# Design review: a helical minibinder against a CBS domain protein

An arginine on a target loop marks this site, offering a binder both a charged side chain and a backbone hydrogen bond. Beside it run helices whose hydrophobic surfaces are interspersed with charges. The target is an archaeal CBS domain-containing protein, and the binder is an 86-residue minibinder with three helices.

Target sequence: MQIKDIMCDDVVSVSPDASVKEAAKKMRDGNCGTVAVIEDGRLVGMLNDRQIAVNVVAGGRNPSRVQVGEVMSKRLVTSTPEMDIIDAAKIMGKHHFRRLPVVDREHHLRGIVSICDLSRPLKEYTDSVLDELIRERPTRPARFGESQTMPQWMFA

Starting binder: HHHHHHEERAREFERIKELAVLLLQFIKSIIKDDDDDEFRELARFLKSLIKRIMIEFKRMFERPGKSPESRRRFEKFMKKFDEAIQ

The predicted pose of the binder on its target:
């Protein structure tokens, strides 16, 4: 299963030159807590409602005069539409990301995966791993015990 | 017989540990957001998956033939993990 099979491709976005007020309006109107920041078709940042609350409102700054580019997250970890969804889950788990942007080779935004989108894939992966454990070696004698070229955790 | 079983069980143990750690990482990423019911339900769901993993993991180590040392190490791991998901 690939990211493109489960990602949301209708992503709310703003320009880095837009005001934080405009970004907040897009969050309100789109009923979402996060917007992508796009410049010349490319993903240049991400901004969420917590950053607005903490860095703008708590800082006593005027949301109409603060640009998105001043407060957005610029250091992004991204994924691709073709990435395996469990590999994406490992990235999100390692970095504690709630959302993972999906970009193509030109760094154009293609979608977003949320951790809520991962619940079914994680269940299916868990079931697969447990099925292997529950089977334990077949009681049938013979050949199966020989080493198959199974990708194993000698990779880890 | 025994050498193949030991090696394969060690690999299975590591896969299950990696899966449990992954699920715990997701729970930690959302547990601080207690004011969002969607994330609370997701955390509850992930905890249910972890509990299923731990039940089957426990059955794996309760079978006859396991050394007392192996069982103690497993029980220590299970206790730490169970405390982490509280």
């Amino acid at each position: 299963m690939q990211i493109k099979d489960i990602m949301c491709d209708d992503v709310v976005s703003v320009s880095p030159d837009a005001s934080v007020k405009e970004a907040a309006k897009k969050m309100r109107d789109g009923n979402c807590g996060t917007v992508a920041v796009i410049e010349d078709g490319r993903l240049v940042g991400m901004l969420n409602d917590r950053q607005i609350a903490v860095n703008v409102v708590a800082g006593g700054r005027n949301p109409s005069r603060v640009q998105v580019g001043e407060v957005m997250s610029k250091r992004l970890v991204t994924s691709t539409p073709e990435m395996d969804i469990i590999d994406a889950a490992k990235i999100m788990g390692k970095h504690h990301f709630r959302r993972l942007p999906v970009v193509d080779r030109e760094h154009h935004l293609r979608g977003i995966v949320s951790i809520c989108d991962l619940s079914r894939p994680l269940k299916e992966y868990t079931d697969s791993v447990l099925d292997e454990l529950i089977r334990e070696r077949p009681t049938r004698p013979a050949r199966f015990g020989e080493s198959q070229t199974m990708p194993q955790w000698m990779f880890a | 017989h025994h050498h193949h079983h030991h090696e394969e069980r060690a690999r299975e143990f590591e896969r299950i540990k990696e899966l449990a750690v992954l699920l715990l990482q997701f729970i930690k990423s959302i547990i601080k957001d207690d004011d969002d019911d969607e994330f609370r339900e997701l955390a509850r769901f992930l905890k249910s998956l972890i509990k299923r993993i731990m039940i089957e993991f426990k059955r794996m180590f309760e079978r006859p033939g396991k050394s007392p040392e192996s069982r103690r190490r497993f029980e220590k791991f299970m206790k730490k993990f169970d405390e982490a998901i509280q």

All structures and changes in binding described here are computed, not measured. Each trial edits the incumbent, the best design so far, and is judged against it.

## Trial 1: R52→H

Binder R52, in helix 2, forms a salt bridge with target D127, rests on L130 and lies near the like-charged K123. Predicted effect on affinity: strongly detrimental. The variant cannot be placed reliably, and the edit is dropped. Histidine is shorter and mostly neutral, so it probably cannot sustain the bridge.

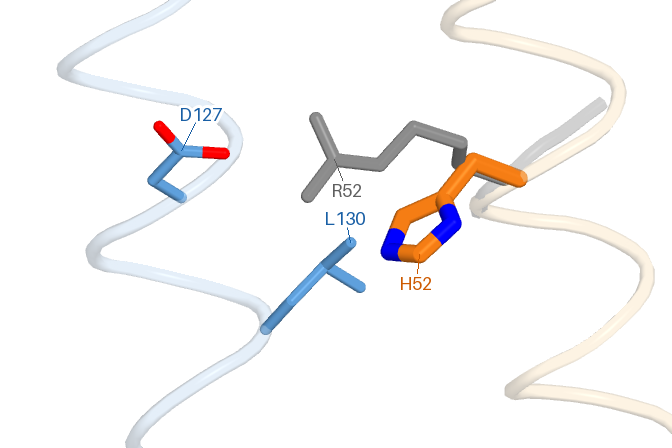
R52→H laid onto the earlier pose, with the old side chain gray, the new one orange and target D127 and L130 blue. The close-ups each come from a single predicted structure, whose polar contacts are dashed; a bond that most other predictions lack is treated as absent in the text.

## Trial 2: E18→V

Binder E18, in helix 1, makes no lasting target contact. Binding-wise, the variant is predicted to be severely impaired. No dependable pose emerges, and E18 stays. The contacts do not explain the loss, though valine's low helix propensity may contribute.

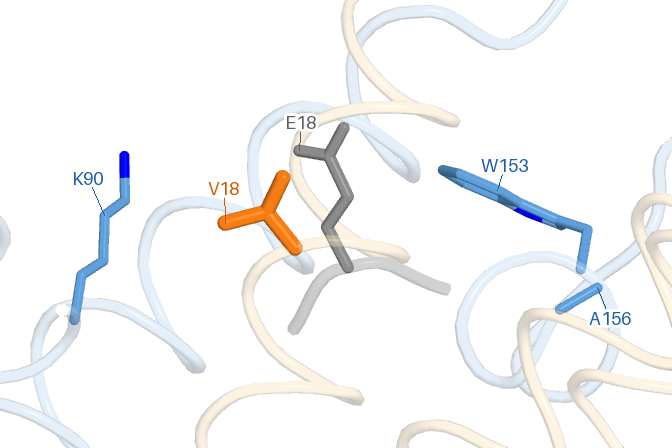
E18→V with target K90, W153 and A156.

## Trial 3: L22→V

Binder L22, in helix 1, lies against target A89 and K90. Following the edit, the modelled complex shows greatly impaired binding. Its geometry is uncertain, but the shorter valine plausibly fails to reach this patch. Leucine is retained.

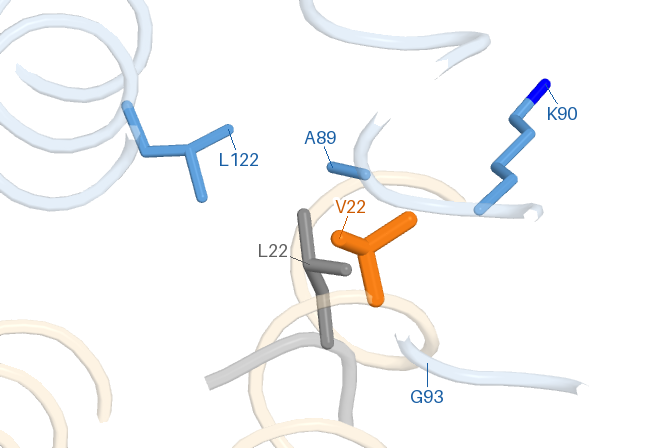
L22→V with target A89, K90, G93 and L122.

## Trial 4: F26→L

Binder F26, in helix 1, sits among target A89, M92, G93, I115, L118 and L122. Against the target, the variant is predicted to perform far better than the incumbent, and replaces it. Leucine keeps all these partners except A89. A smaller, more flexible hydrophobic side chain may settle here more comfortably than a rigid ring.

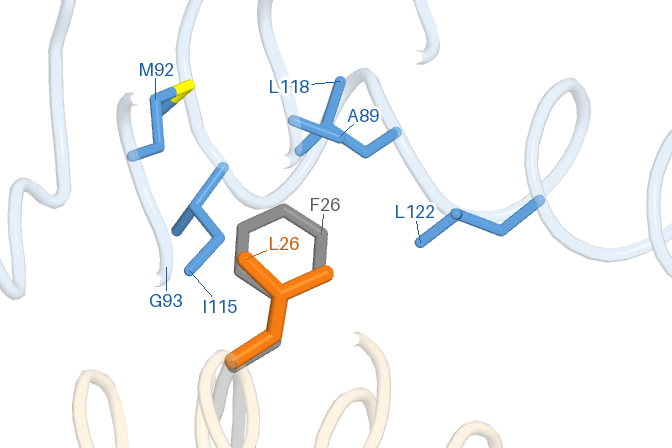
F26→L with target A89, M92, G93, I115, L118 and L122.

## Trial 5: L23→F

Binder L23, in helix 1, touches target L122. With phenylalanine here, predicted binding suffers badly. The ring still meets L122, but the pose shifts: binder L26 loses target G93 and L118, and binder E12 loses target E136. The added bulk probably levers the helix out of position, and the edit is discarded.

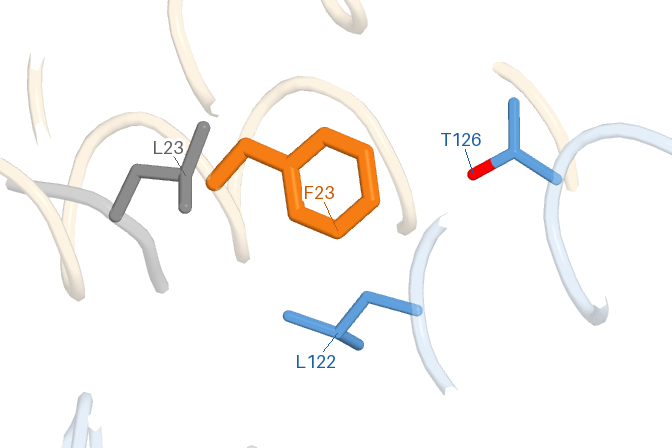
L23→F with target L122 and T126.

## Trial 6: Q25→T

Binder Q25, in helix 1, rests on target G93. Effect on affinity: essentially none expected. Threonine keeps that contact, suggesting that either side chain can cover the glycine. Among other adjustments, binder L26 trades target G93 and L118 for A89. The incumbent stands.

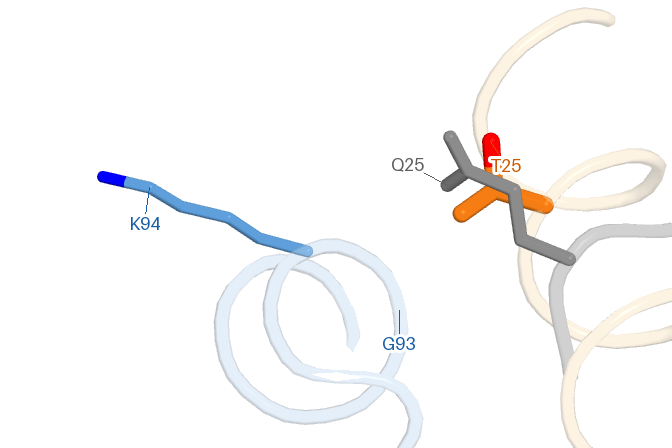
Q25→T with target G93 and K94.

## Trial 7: R15→E + S29→V + E38→F + R52→Q

In binder helix 1, R15 pairs with target E132, and S29 hydrogen-bonds to target H96 and R98. In helix 2, E38 touches target C116, and R52 engages target D127 and L130. Binding-wise, the variant is predicted to be heavily impaired. It has no trustworthy pose and is dropped. Removing the arginine salt bridges and placing an acid near E132 are likely costs, but no edit is isolated.

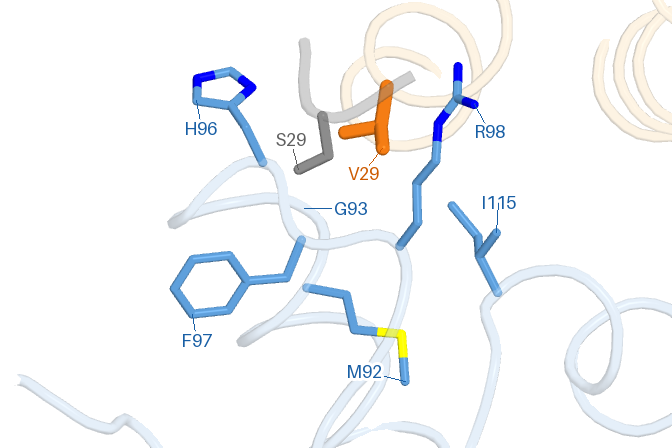
S29→V with nearby target residues, including H96, R98 and I115.

## Trial 8: R73→Q

Binder R73, in helix 3, has no consistent target partner. Following the edit, the complex shows about the same computed binding. Glutamine finds no partner either, which probably explains the indifference. R73 remains.

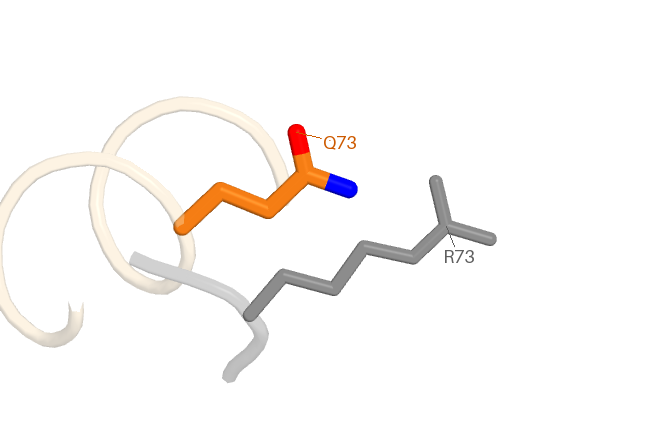
R73→Q, with no target residue near enough to draw.

## Trial 9: L22→I

This edit exchanges binder L22, which contacts target A89 and K90, for its isomer. The variant is predicted to perform on par with the incumbent and is not adopted. Isoleucine holds both contacts in a shifted pose, where binder E18 gains a salt bridge to target K90 and binder L19 loses target V129. Isoleucine and valine are both beta-branched, so valine's problem is more likely size than branching.

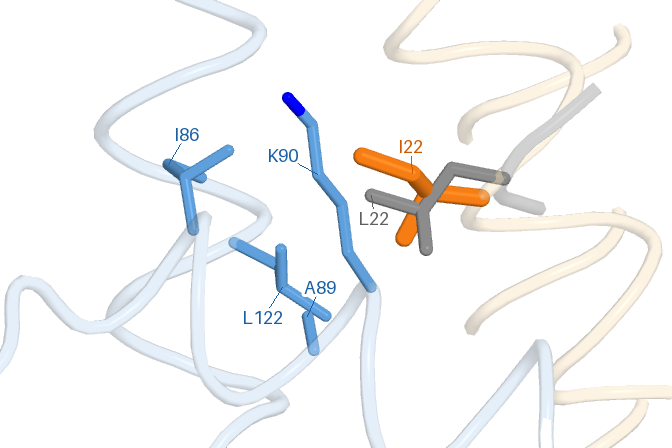
L22→I with target I86, A89, K90 and L122.

## Trial 10: D35→R

Binder D35 lies in the loop after helix 1, without a stable target contact. On reversing its charge, predicted binding is essentially unaffected. The pose moves, but arginine also stays unengaged, so charge here seems to matter little. The incumbent keeps D35.

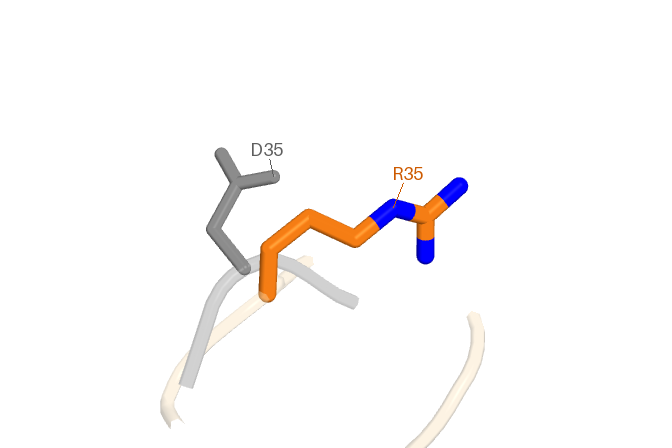
D35→R, with no target residue near enough to draw.

## Trial 11: L26→A

Binder L26 nestles against target M92, G93, I115, L118 and L122. Predicted effect on affinity: strongly detrimental. The binder adopts a different pose, with alanine only grazing G93 and I115. Together with trial 4, this suggests a size optimum: phenylalanine is too bulky, and alanine buries too little. Leucine stays.

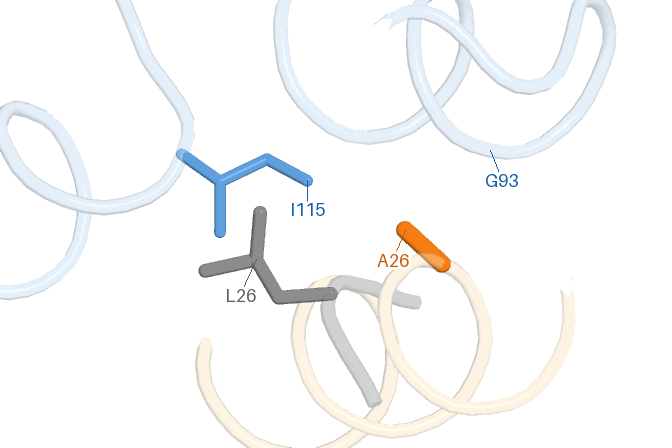
L26→A with target G93 and I115, the old binder laid onto the new pose.

## Trial 12: E8→R + E12→V + R15→K + S29→I

All four edits fall in binder helix 1. E8 and E12 sit near the like-charged target E136, R15 bridges to target E132, and S29 hydrogen-bonds to target H96 and R98. Binding-wise, the variant is predicted to be improved, and it becomes the incumbent.

R8 now forms a salt bridge with E136, V12 lies on target E132 and L133, and K15 preserves the E132 bridge. I29 contacts target H96, R98 and I115 while keeping the backbone hydrogen bond to R98. Elsewhere, binder F13 gains target L133 and P151, and binder K17 reaches target W153, although binder L26 loses some packing. Relieved repulsion and added hydrophobic contact may both help, but the credit cannot be divided.

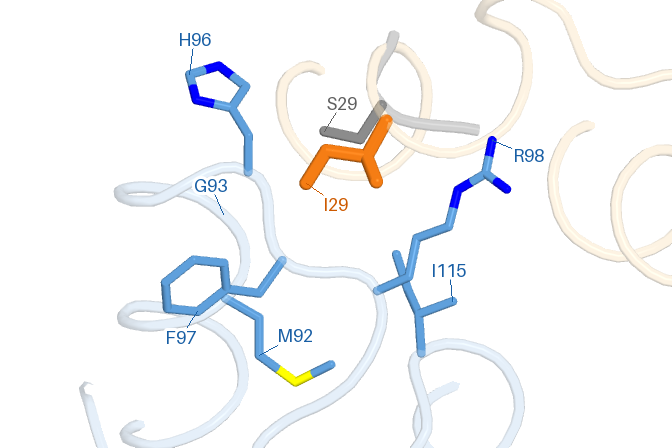
S29→I with target residues including H96, R98 and I115, the old binder laid onto the new pose.

## Trial 13: K15→Y + R63→P + G65→M + R73→N

Binder K15 pairs with target E132. In the binder's second loop, R63 lies along target P138, P141 and A142 and hydrogen-bonds to the backbone of R140 and P141, while G65 skims A142. Binder R73 now touches target F155. Following these edits, the complex shows roughly unchanged predicted binding, and the incumbent stands.

Y15 trades the salt bridge for packing on target V129, P63 disengages, M65 brushes target M150, and N73 keeps F155. The lost contacts may be dispensable, or gains and losses may cancel.

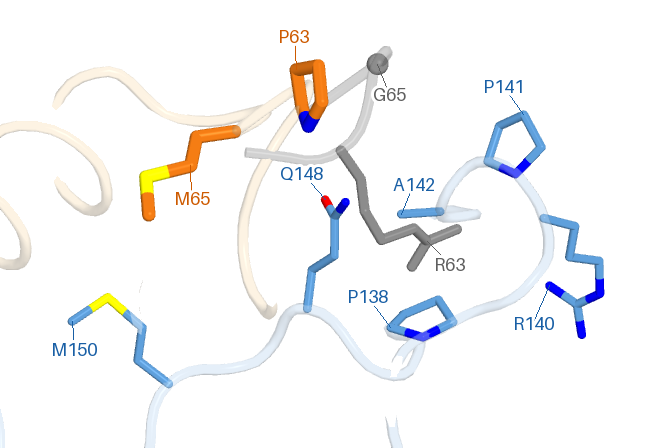
R63→P + G65→M with target P138, R140, P141, A142, Q148 and M150.

## Trial 14: R8→F + L19→F + F57→R + R59→F

In binder helix 1, R8 bridges to target E136, and L19 covers target Y125, T126 and V129. In helix 2, F57 contacts target L133, W153 and M154, and R59 lies near target R137. The variant is predicted to perform far worse than the incumbent and is discarded.

F8 touches E136 without a salt bridge, F19 exchanges V129 for target L122, R57 hardly reaches L133, and F59 leans on R137. Replacing an aromatic ring with a charge in a hydrophobic patch is a plausible cause, though the other edits may share responsibility.

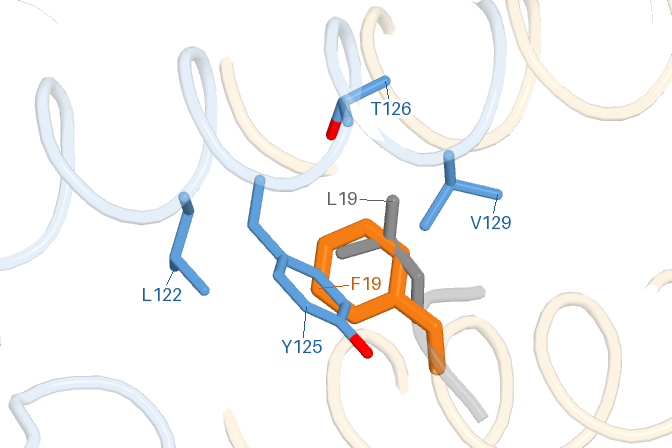
L19→F with target L122, Y125, T126 and V129.

## Trial 15: K15→R + L26→A + L42→F + R52→Q

Binder K15 pairs with target E132, and binder L26 rests on target I115. In helix 2, L42 meets target I115 and C116, and R52 engages target D127 and L130. With these edits, predicted binding suffers, so none is kept.

R15 retains the bridge and adds target V129, while F42 extends to target S119 and L122. A26 and Q52 make only glancing contact, and the D127 bridge disappears. The loss is milder than for L26→A alone, so the larger F42 may partly compensate, although the incumbent also differs.

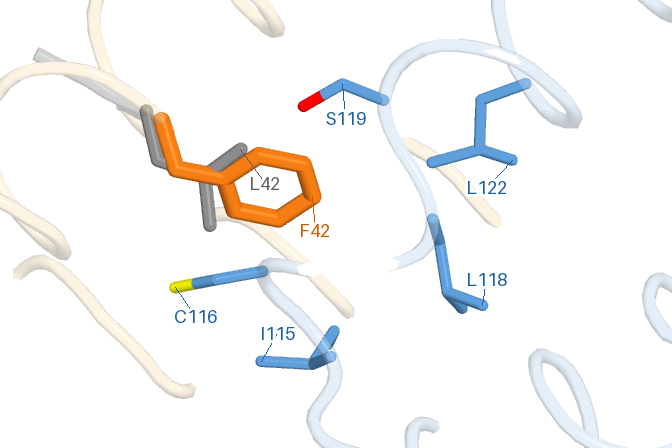
L42→F with target I115, C116, L118, S119 and L122.

## Trial 16: K17→L + L19→A + I29→H + R73→H

On the binder, K17 touches target W153, L19 covers target Y125, T126 and V129, I29 meets target H96, R98 and I115, and R73 touches target F155. Predicted effect on affinity: strongly detrimental.

The pose shifts, leaving L17, H29 and H73 without lasting partners and A19 faintly touching a different patch, target I86, A89 and K90. Binder R8 also loses its salt bridge. Weaker anchoring at positions 19 and 29 may let helix 1 slide, but the edits are not tested separately. The incumbent stays.

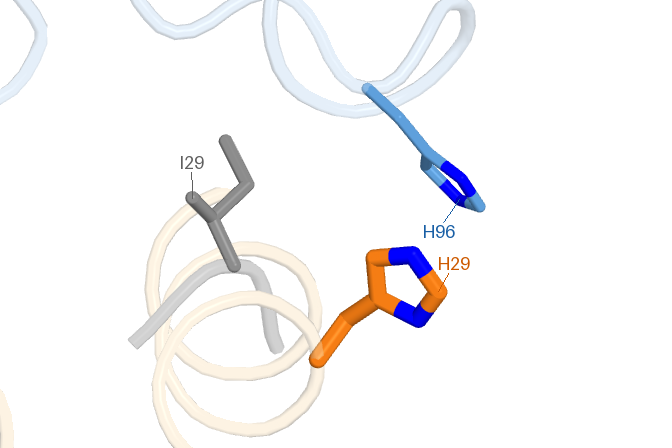
I29→H with target H96, the old binder laid onto the new pose.

## Trial 17: I16→A

Binder I16, in helix 1, presses against target V129 and L133. Binding-wise, the variant is predicted to be improved, and the edit is kept. Alanine touches only L133, but its binder neighbours gain contacts: V12 with target E136, F13 with target W153, and K15 with target V129. Binder F57 loses target M154, and binder R63 loses its hydrogen bond to target P141. The smaller side chain probably lets this stretch of helix sit closer.

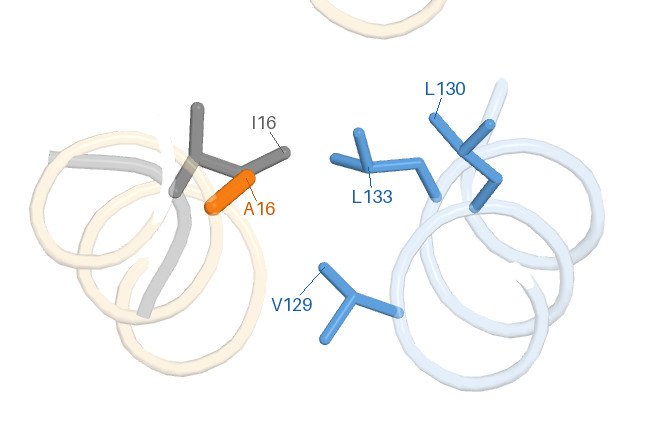
I16→A with target V129, L130 and L133.

## The resulting design: E8→R + E12→V + R15→K + I16→A + F26→L + S29→I

The best design carries the edits of trials 4, 12 and 17. It is predicted to bind far better than the start, and its interface is modelled with confidence.

Final binder: HHHHHHERRARVFEKAKELAVLLLQLIKIIIKDDDDDEFRELARFLKSLIKRIMIEFKRMFERPGKSPESRRRFEKFMKKFDEAIQ

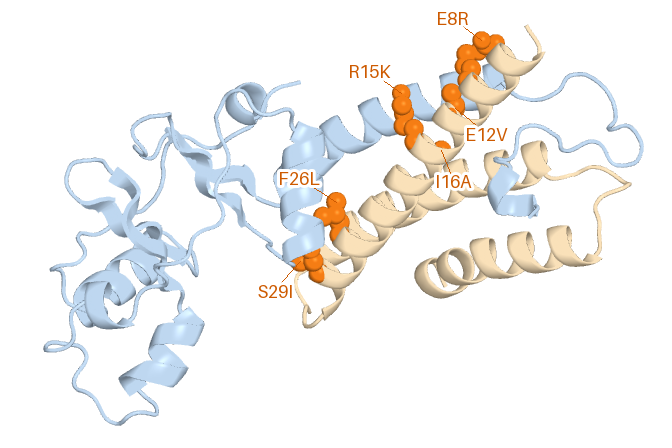
The whole final complex, with the target pale blue, the binder pale orange and side chains that differ from the start as orange spheres.

## What this target wants from a binder

The predictions favor a carefully sized hydrophobic face on binder helix 1. Single edits support leucine at 26 against target M92 and I115, leucine at 23 against target L122, leucine or isoleucine at 22 against target A89 and K90, and alanine at 16 against target L133. Leucine at 19 and isoleucine at 29, the latter beside target R98, are supported only by grouped edits.

Around that face, the predictions favor complementary charge: binder R52 opposite target D127 and, less certainly, basic residues at 8 and 15 opposite target E136 and E132. Binder L42, F45, L49 and I53 extend the modelled packing along helix 2, while binder phenylalanines 13, 61, 74 and 77 meet the target's M150 to F155 stretch. Their individual contributions are untested.

The predictions disfavor phenylalanine at binder positions 23 and 26, undersized residues at 22 and 26, histidine at 52 and, as part of a group, acids facing target E136. Positions 25, 35 and 73 tolerate the single edits tried. A lack of contacts does not guarantee such tolerance, however, as the large predicted loss from E18→V shows.